# Reshaping a minibinder for a HicB antitoxin

The starting design is a 66-residue minibinder that lays a helix and a strand against a HicB family antitoxin from Capnocytophaga. Every structure and binding effect described here is computed, not measured.

Target sequence: MKEIEIFVEKHTDGTYWGTTQNFVGVVCSCGDTMEELQHNLEEAFADNIAIAKDLGEDYANDYDDVSFVYKMDLSSFFALIPEIKISSIAKKAGLNASLVRQYKNGIATASQEQTLKIQNAVHLLGRELLSARF

Starting design: SRRRRELKMLQSAYDYIEQNEDQFSDDHVIVVARLAPPPDGSEVIPIVGSVDEVLAELRELMEELQ

Here is the predicted structure of the unmutated complex.
């Protein structure tokens, strides 16, 4: 089974946009919700593979079974969840707060390592939130 | 803003291909860009060709939309 990575962006008009990564072709689509984007993009991906089969491309047969992994860029993520205070999440990630603000505002692009640090910090926050009792 | 959505989608595909040329073979790069699933007017743009051909066609389509 092939795993297809989708890079997700949230546009300022509130729509979600997705583009395939590390694939030998390109599939992109949009939707008004993540669920709609997933549906549209996965159907468009099937169309890409169908075209590849019609053209006789051997690689197309490797994609009869696929799983999709949706990864959102940091700017879109922070815009989606403004409750996350940037200075606090930067501290959890071991990163400079000014740098994380640059990622939030689209001024700088995080490396894979920096993205993983932020992801781990976000997951840590999520676990703390789930453990809360009142 | 359907026209602006189409421009952004085509630009995203163009940028991705240009930035990752080593990932694509010279035989066939297949681009599928879709605003919505069929049948409601899938603005499907299946573009097939070499990297250079696909980039040129994407550029032409973006210019037509401007």
């Amino acid at each position: 089974m092939k795993e297809i990575e989708i890079f997700v962006e949230k546009h300022t008009d509130g729509t979600y946009w997705g583009t395939t990564q590390n694939f030998v072709g390109v599939v992109c689509s949009c939707g008004d919700t993540m669920e709609e984007l997933q549906h549209n993009l996965e159907e468009a991906f099937a169309d890409n593979i169908a075209i590849a089969k019609d053209l006789g491309e051997d690689y197309a047969n490797d994609y009869d079974d696929v799983s999709f992994v949706y990864k959102m860029d940091l700017s879109s993520f922070f815009a989606l969840i403004p409750e996350i205070k940037i200075s606090s999440i930067a501290k959890k990630a071991g990163l400079n707060a000014s740098l994380v603000r640059q990622y939030k505002n689209g001024i700088a692009t995080a490396s894979q390592e920096q993205t993983l640090k932020i992801q781990n910090a976000v997951h840590l926050l999520g676990r703390e939130l789930l453990s809360a009792r009142f | 803003s359907r026209r602006r959505r189409e421009l952004k989608m085509l630009q995203s595909a163009y940028d991705y291909i240009e930035q990752n040329e080593d990932q694509f073979s010279d035989d066939h790069v297949i681009v599928v860009a879709r605003l919505a699933p069929p049948p409601d007017g899938s603005e499907v743009i299946p573009i097939v060709g070499s990297v250079d051909e696909v980039l040129a066609e994407l550029r032409e389509l973006m210019e037509e939309l401007q």

The binder's first strand pairs with the backbone of target V26 and C28, placing binder I30, V32 and R34 against a target helix. From the binder's own helix, R5, K8 and M9 gather around target W17. Each step alters the working design, the best so far, and only steps that improve it are carried forward.

## 1. Positions 5, 13, 30 and 37

The variant with R to Q at position 5, A to H at 13, I to V at 30 and P to L at 37 has severely impaired predicted binding. No reliable pose emerges. Valine may underfill the patch around target I51 and L55, but no single substitution can be blamed.

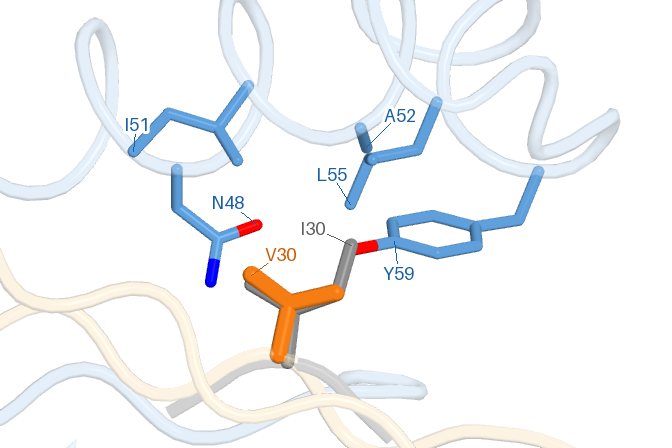
I to V at position 30, with the old side chain gray, the new one orange, and target residues including I51 and L55 blue. Each close-up shows one of several predicted models, with close polar atoms joined by dashes; the description keeps to bonds found in a majority of the models.

## 2. Positions 5, 16, 36 and 38

With R to Y at position 5, Y to L at 16, A to L at 36 and P to I at 38, the predicted grip is about the same. Binder Y5 keeps target W17 but forfeits the salt bridges to D13 and D32. Binder L16 loses packing while L36 gains some on target G31, perhaps compensating.

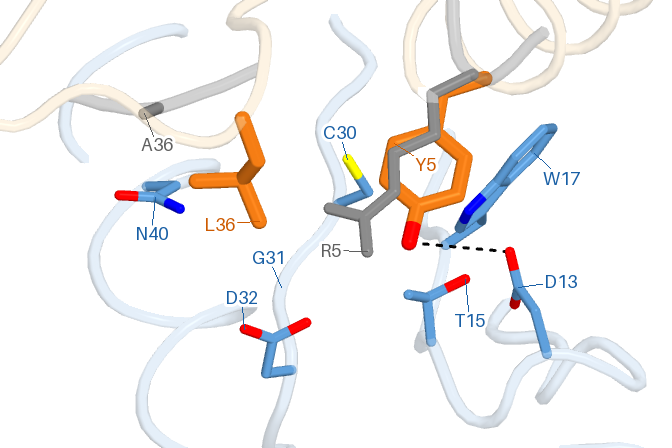
R to Y at position 5 and A to L at 36, near target D13, W17 and G31.

## 3. Positions 29 and 34

With V to Q at position 29 and R to Q at 34 introduced, predicted affinity falls sharply. Binder Q29 makes new hydrogen bonds, but positions 30 and 34 lose their backbone bonds, and V31 now pairs with target V26. The strand appears to slip out of register.

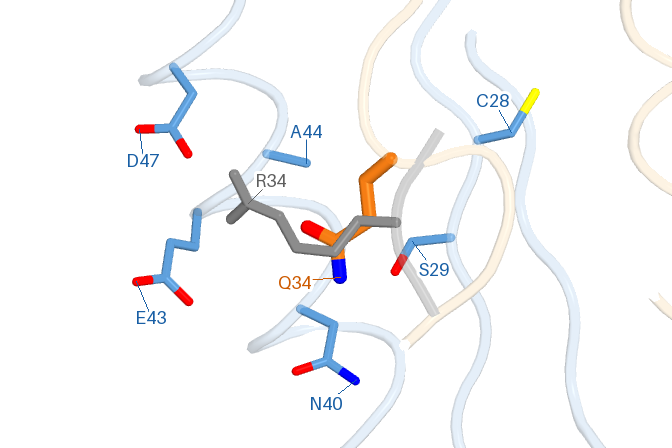
R to Q at position 34, near target C28, S29 and D47.

## 4. Positions 33 and 48

Following A to L at position 33 and V to W at 48, predicted binding is enhanced. Binder L33 only grazes target C28, as alanine does. W48 covers target I51 and L55, where valine reaches only L55, so the larger hydrophobic ring is the likelier contributor. Both substitutions are kept.

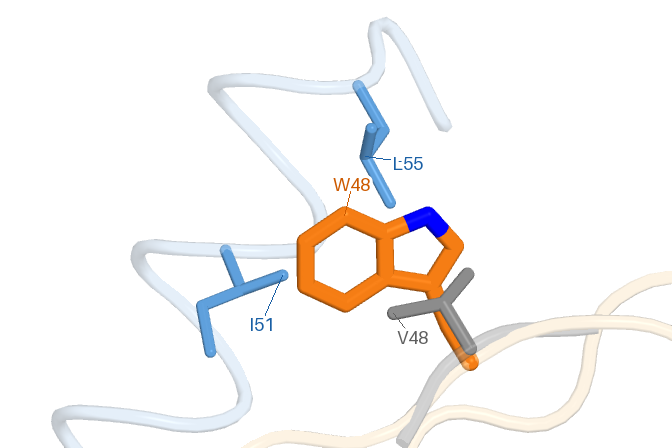
V to W at position 48, near target I51 and L55.

## 5. Positions 8, 9, 17 and 24

Relative to the working design, K to L at position 8, M to I at 9, I to D at 17 and F to L at 24 greatly weaken the modelled association. The binder cannot be placed with confidence. All four original residues touch target W17 or V26, and aspartate beside the nonpolar V26 is plausibly costly.

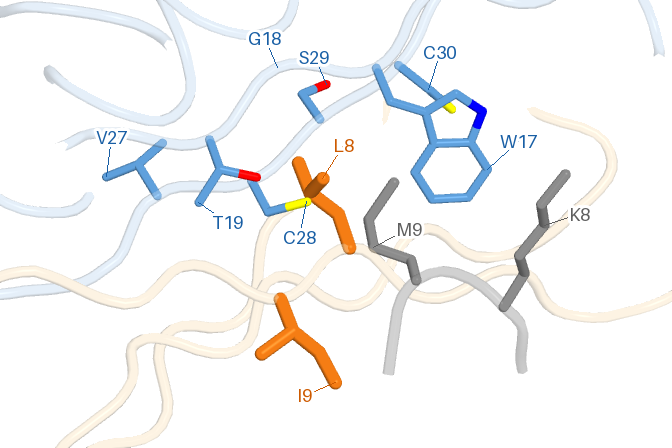
M to I at position 9 and K to L at 8, overlaid on the earlier pose near target W17 and C28.

## 6. Positions 5 and 30

R to E at position 5 and I to E at 30 are predicted to reduce affinity drastically. The pose is uncertain, but chemistry suggests two problems: one glutamate would face acidic target D32, and the other would bury charge against target I51 and L55.

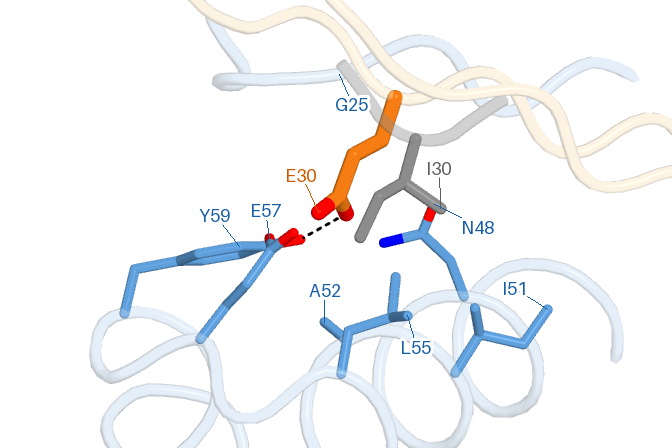
I to E at position 30, near target I51, A52 and L55.

## 7. Positions 5, 9, 17 and 32

The variant with R to N at position 5, M to L at 9, I to Q at 17 and V to A at 32 is predicted to bind far worse. It has no dependable pose. Binder V32 normally rests on target A44, D47 and N48, so alanine may leave a gap, one of several possible causes.

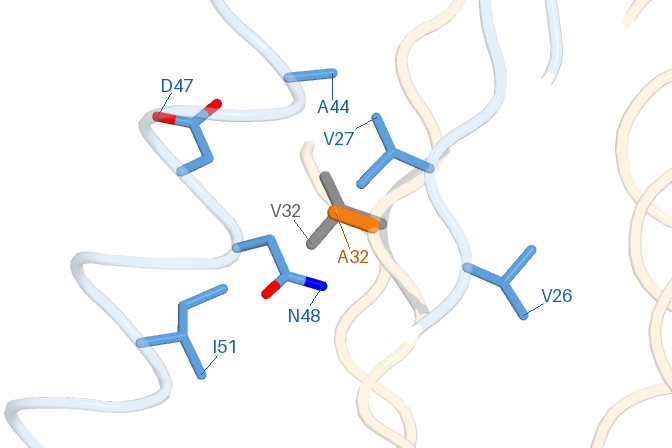
V to A at position 32, near target A44, D47 and N48.

## 8. Positions 5 and 24

With R to N at position 5 and F to K at 24, the binder is expected to grip worse. Binder N5 trades the salt bridge to target D32 for hydrogen bonds to H11 and D13, while binder K8 leaves target H11 and W17. Lysine at 24 bonds to the backbone of target V24, probably a poor exchange for phenylalanine's packing across V24 to V26.

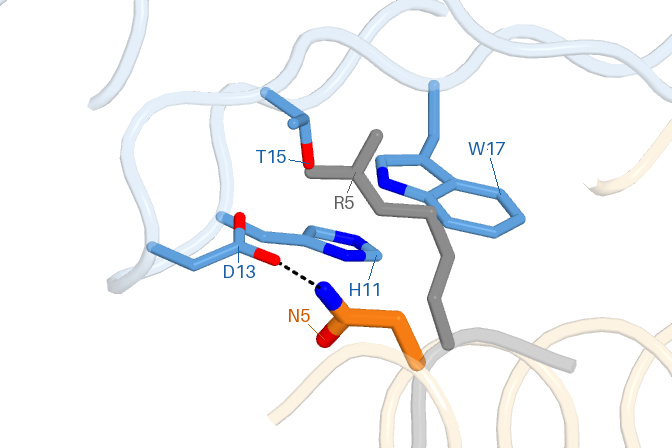
R to N at position 5, near target H11, D13 and W17, with the old binder overlaid on the new pose.

## 9. Positions 16, 23, 33 and 34

With Y to L at position 16, Q to H at 23, L to D at 33 and R to Q at 34, computed affinity plunges. No trustworthy pose remains. Aspartate is a poor strand former and could disturb the pairing with target C28, though Q34 also features in the loss at step 3.

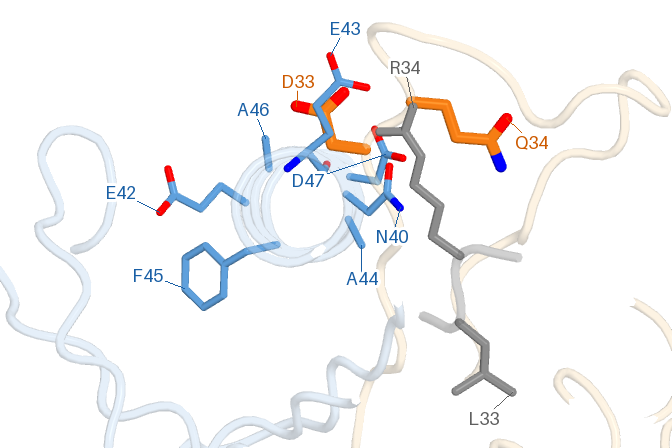
R to Q at position 34 and L to D at 33, overlaid on the earlier pose near target E43 and A44.

## 10. Positions 16, 29, 30 and 31

Following Y to M at position 16, V to N at 29, I to W at 30 and V to L at 31, predicted binding is greatly reduced. The binder's placement is unresolved. Tryptophan may be too bulky for isoleucine's seat against the target helix.

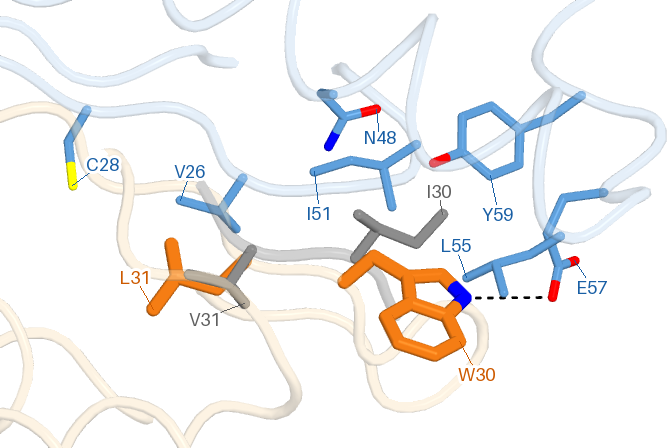
I to W at position 30 and V to L at 31, near target V26, I51 and L55.

## 11. Positions 12 and 36

Relative to the working design, S to I at position 12 and A to T at 36 strengthen the modelled association. Serine has no lasting contact, whereas isoleucine settles against target W17 and C28, plausibly extending the hydrophobic patch beside binder M9. T36 only brushes the target. Both are carried forward.

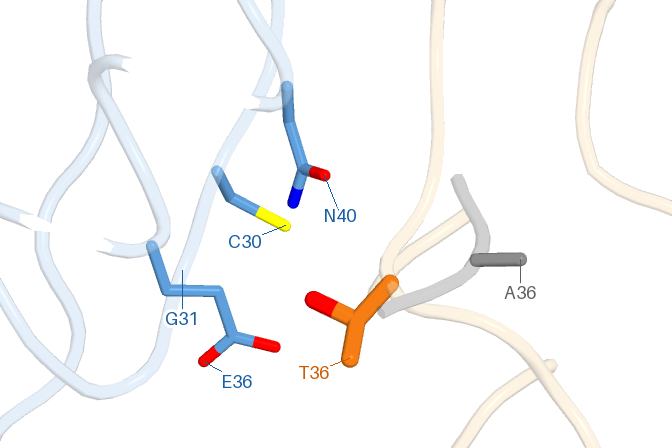
A to T at position 36, near target C30, G31, E36 and N40.

## 12. Positions 16 and 34

Y to R at position 16 and R to K at 34 are predicted to roughly preserve affinity. Binder R16 still lies against target Q21 and V26, and binder K34 retains the backbone bonds and the salt bridge to target E43. Each seems to do its predecessor's job.

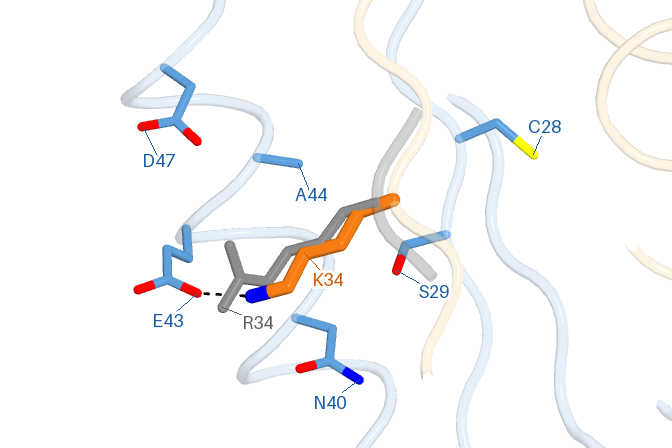
R to K at position 34, near target N40, E43 and A44.

## 13. Positions 8 and 31

The variant with K to R at position 8 and V to L at 31 is essentially unchanged in predicted binding. Binder L31 still touches target V26. R8 holds target H11 and W17 without lysine's salt bridge to D13, suggesting that bridge adds little.

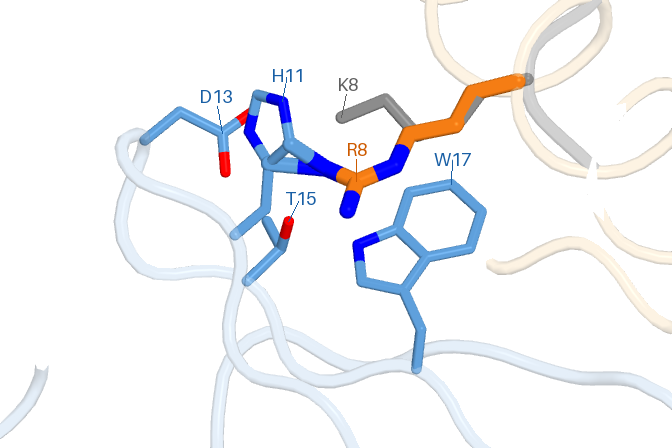
K to R at position 8, near target H11, D13 and W17.

## 14. Positions 8 and 34

With K to E at position 8 and R to L at 34, the modelled grip stays about the same. Salt bridges to target D13 and E43 vanish, but packing and hydrogen bonds survive. Positive charge appears dispensable at both positions.

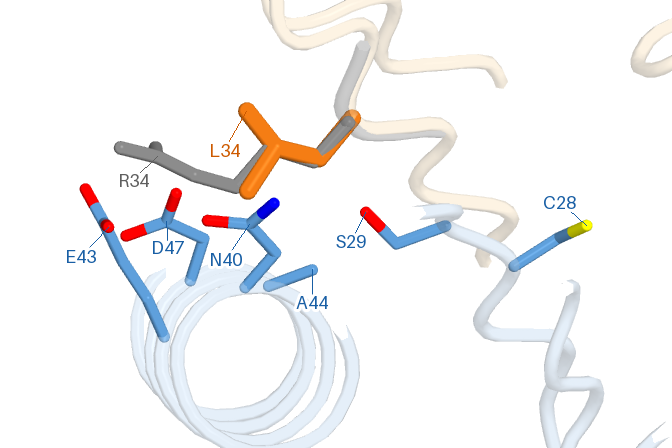
R to L at position 34, near target N40, E43 and A44.

## 15. Positions 8, 16, 23 and 30

With K to E at position 8, Y to M at 16, Q to K at 23 and I to M at 30, predicted affinity falls steeply. Binder M16 loses target V26 and N22, binder M30 misses target L55, and binder W48 comes off target I51. Since step 14 tolerates E8, this thinner packing is the likelier cause.

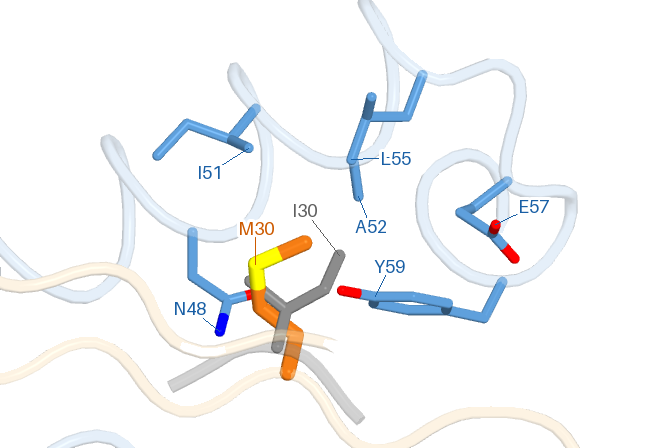
I to M at position 30, near target I51, A52 and L55.

## 16. Positions 30, 31, 34 and 46

Following I to F at position 30, V to I at 31, R to Y at 34 and P to Q at 46, computed binding is reduced. Binder F30 leaves the target helix for V24, G25 and Y59, and binder W48 loses target I51. The ring may not fit where isoleucine does.

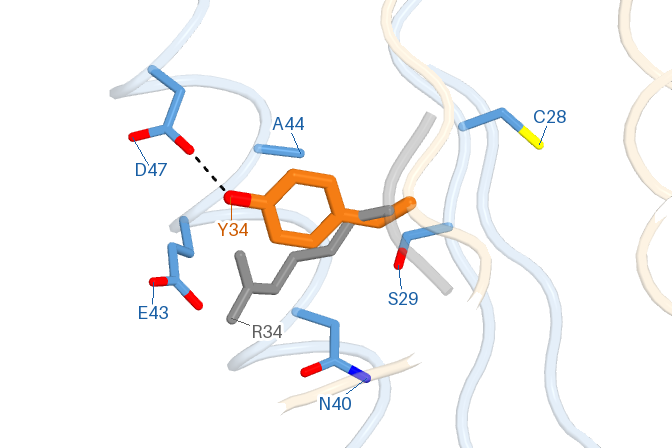
R to Y at position 34, near target N40, E43 and A44.

## 17. Positions 28, 34, 35 and 37

Relative to the working design, H to R at position 28, R to L at 34, L to V at 35 and P to A at 37 strengthen the predicted association. Histidine simply rests on target E57; arginine adds a salt bridge there, touches target L55 and hydrogen-bonds to its backbone. That may explain the gain, since binder L34 mostly preserves existing contacts and V35 and A37 make little or none. All four are kept.

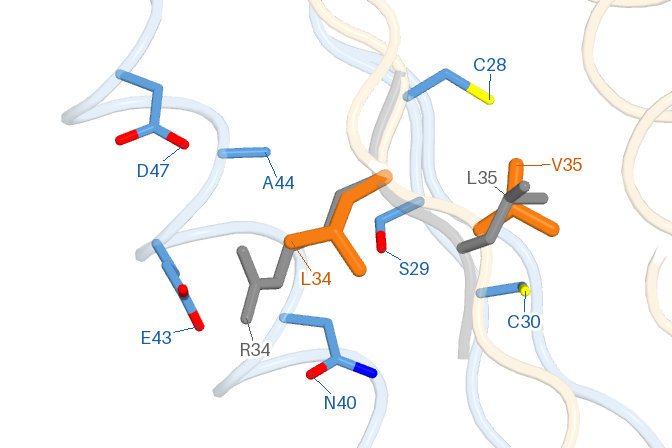
R to L at position 34 and L to V at 35, near target C28, C30 and E43.

## What this target wants

The best design combines steps 4, 11 and 17, and is predicted to bind far better than the start, with a confidently modelled interface.

Final design: SRRRRELKMLQIAYDYIEQNEDQFSDDRVIVVLLVTAPPDGSEVIPIWGSVDEVLAELRELMEELQ

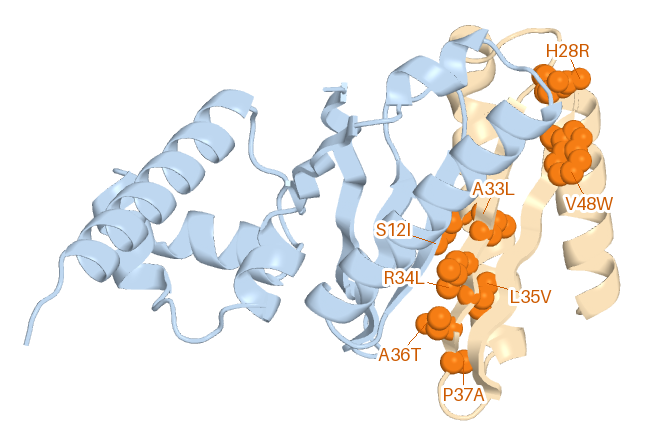
The final complex, with the target pale blue, the binder pale orange and substituted side chains as orange spheres.

The predictions favor a binder strand held in register with target V26 to S29, with isoleucine at 30 and valine at 32 facing the target helix. Every variant replacing I30 fares worse, though always alongside other substitutions. Binder position 34 accepts arginine, lysine or leucine, so backbone pairing and packing seem to matter more there than charge.

Around that strand, they favor hydrophobic cover: binder M9 and I12 on target W17, binder I17 and F24 on target V26, and binder W48 on target I51 and L55. Arginine at binder position 28 suits target E57. They disfavor polar replacements at binder positions 17, 24 and 30, glutamine at 34, and changes that unsettle the strand pairing.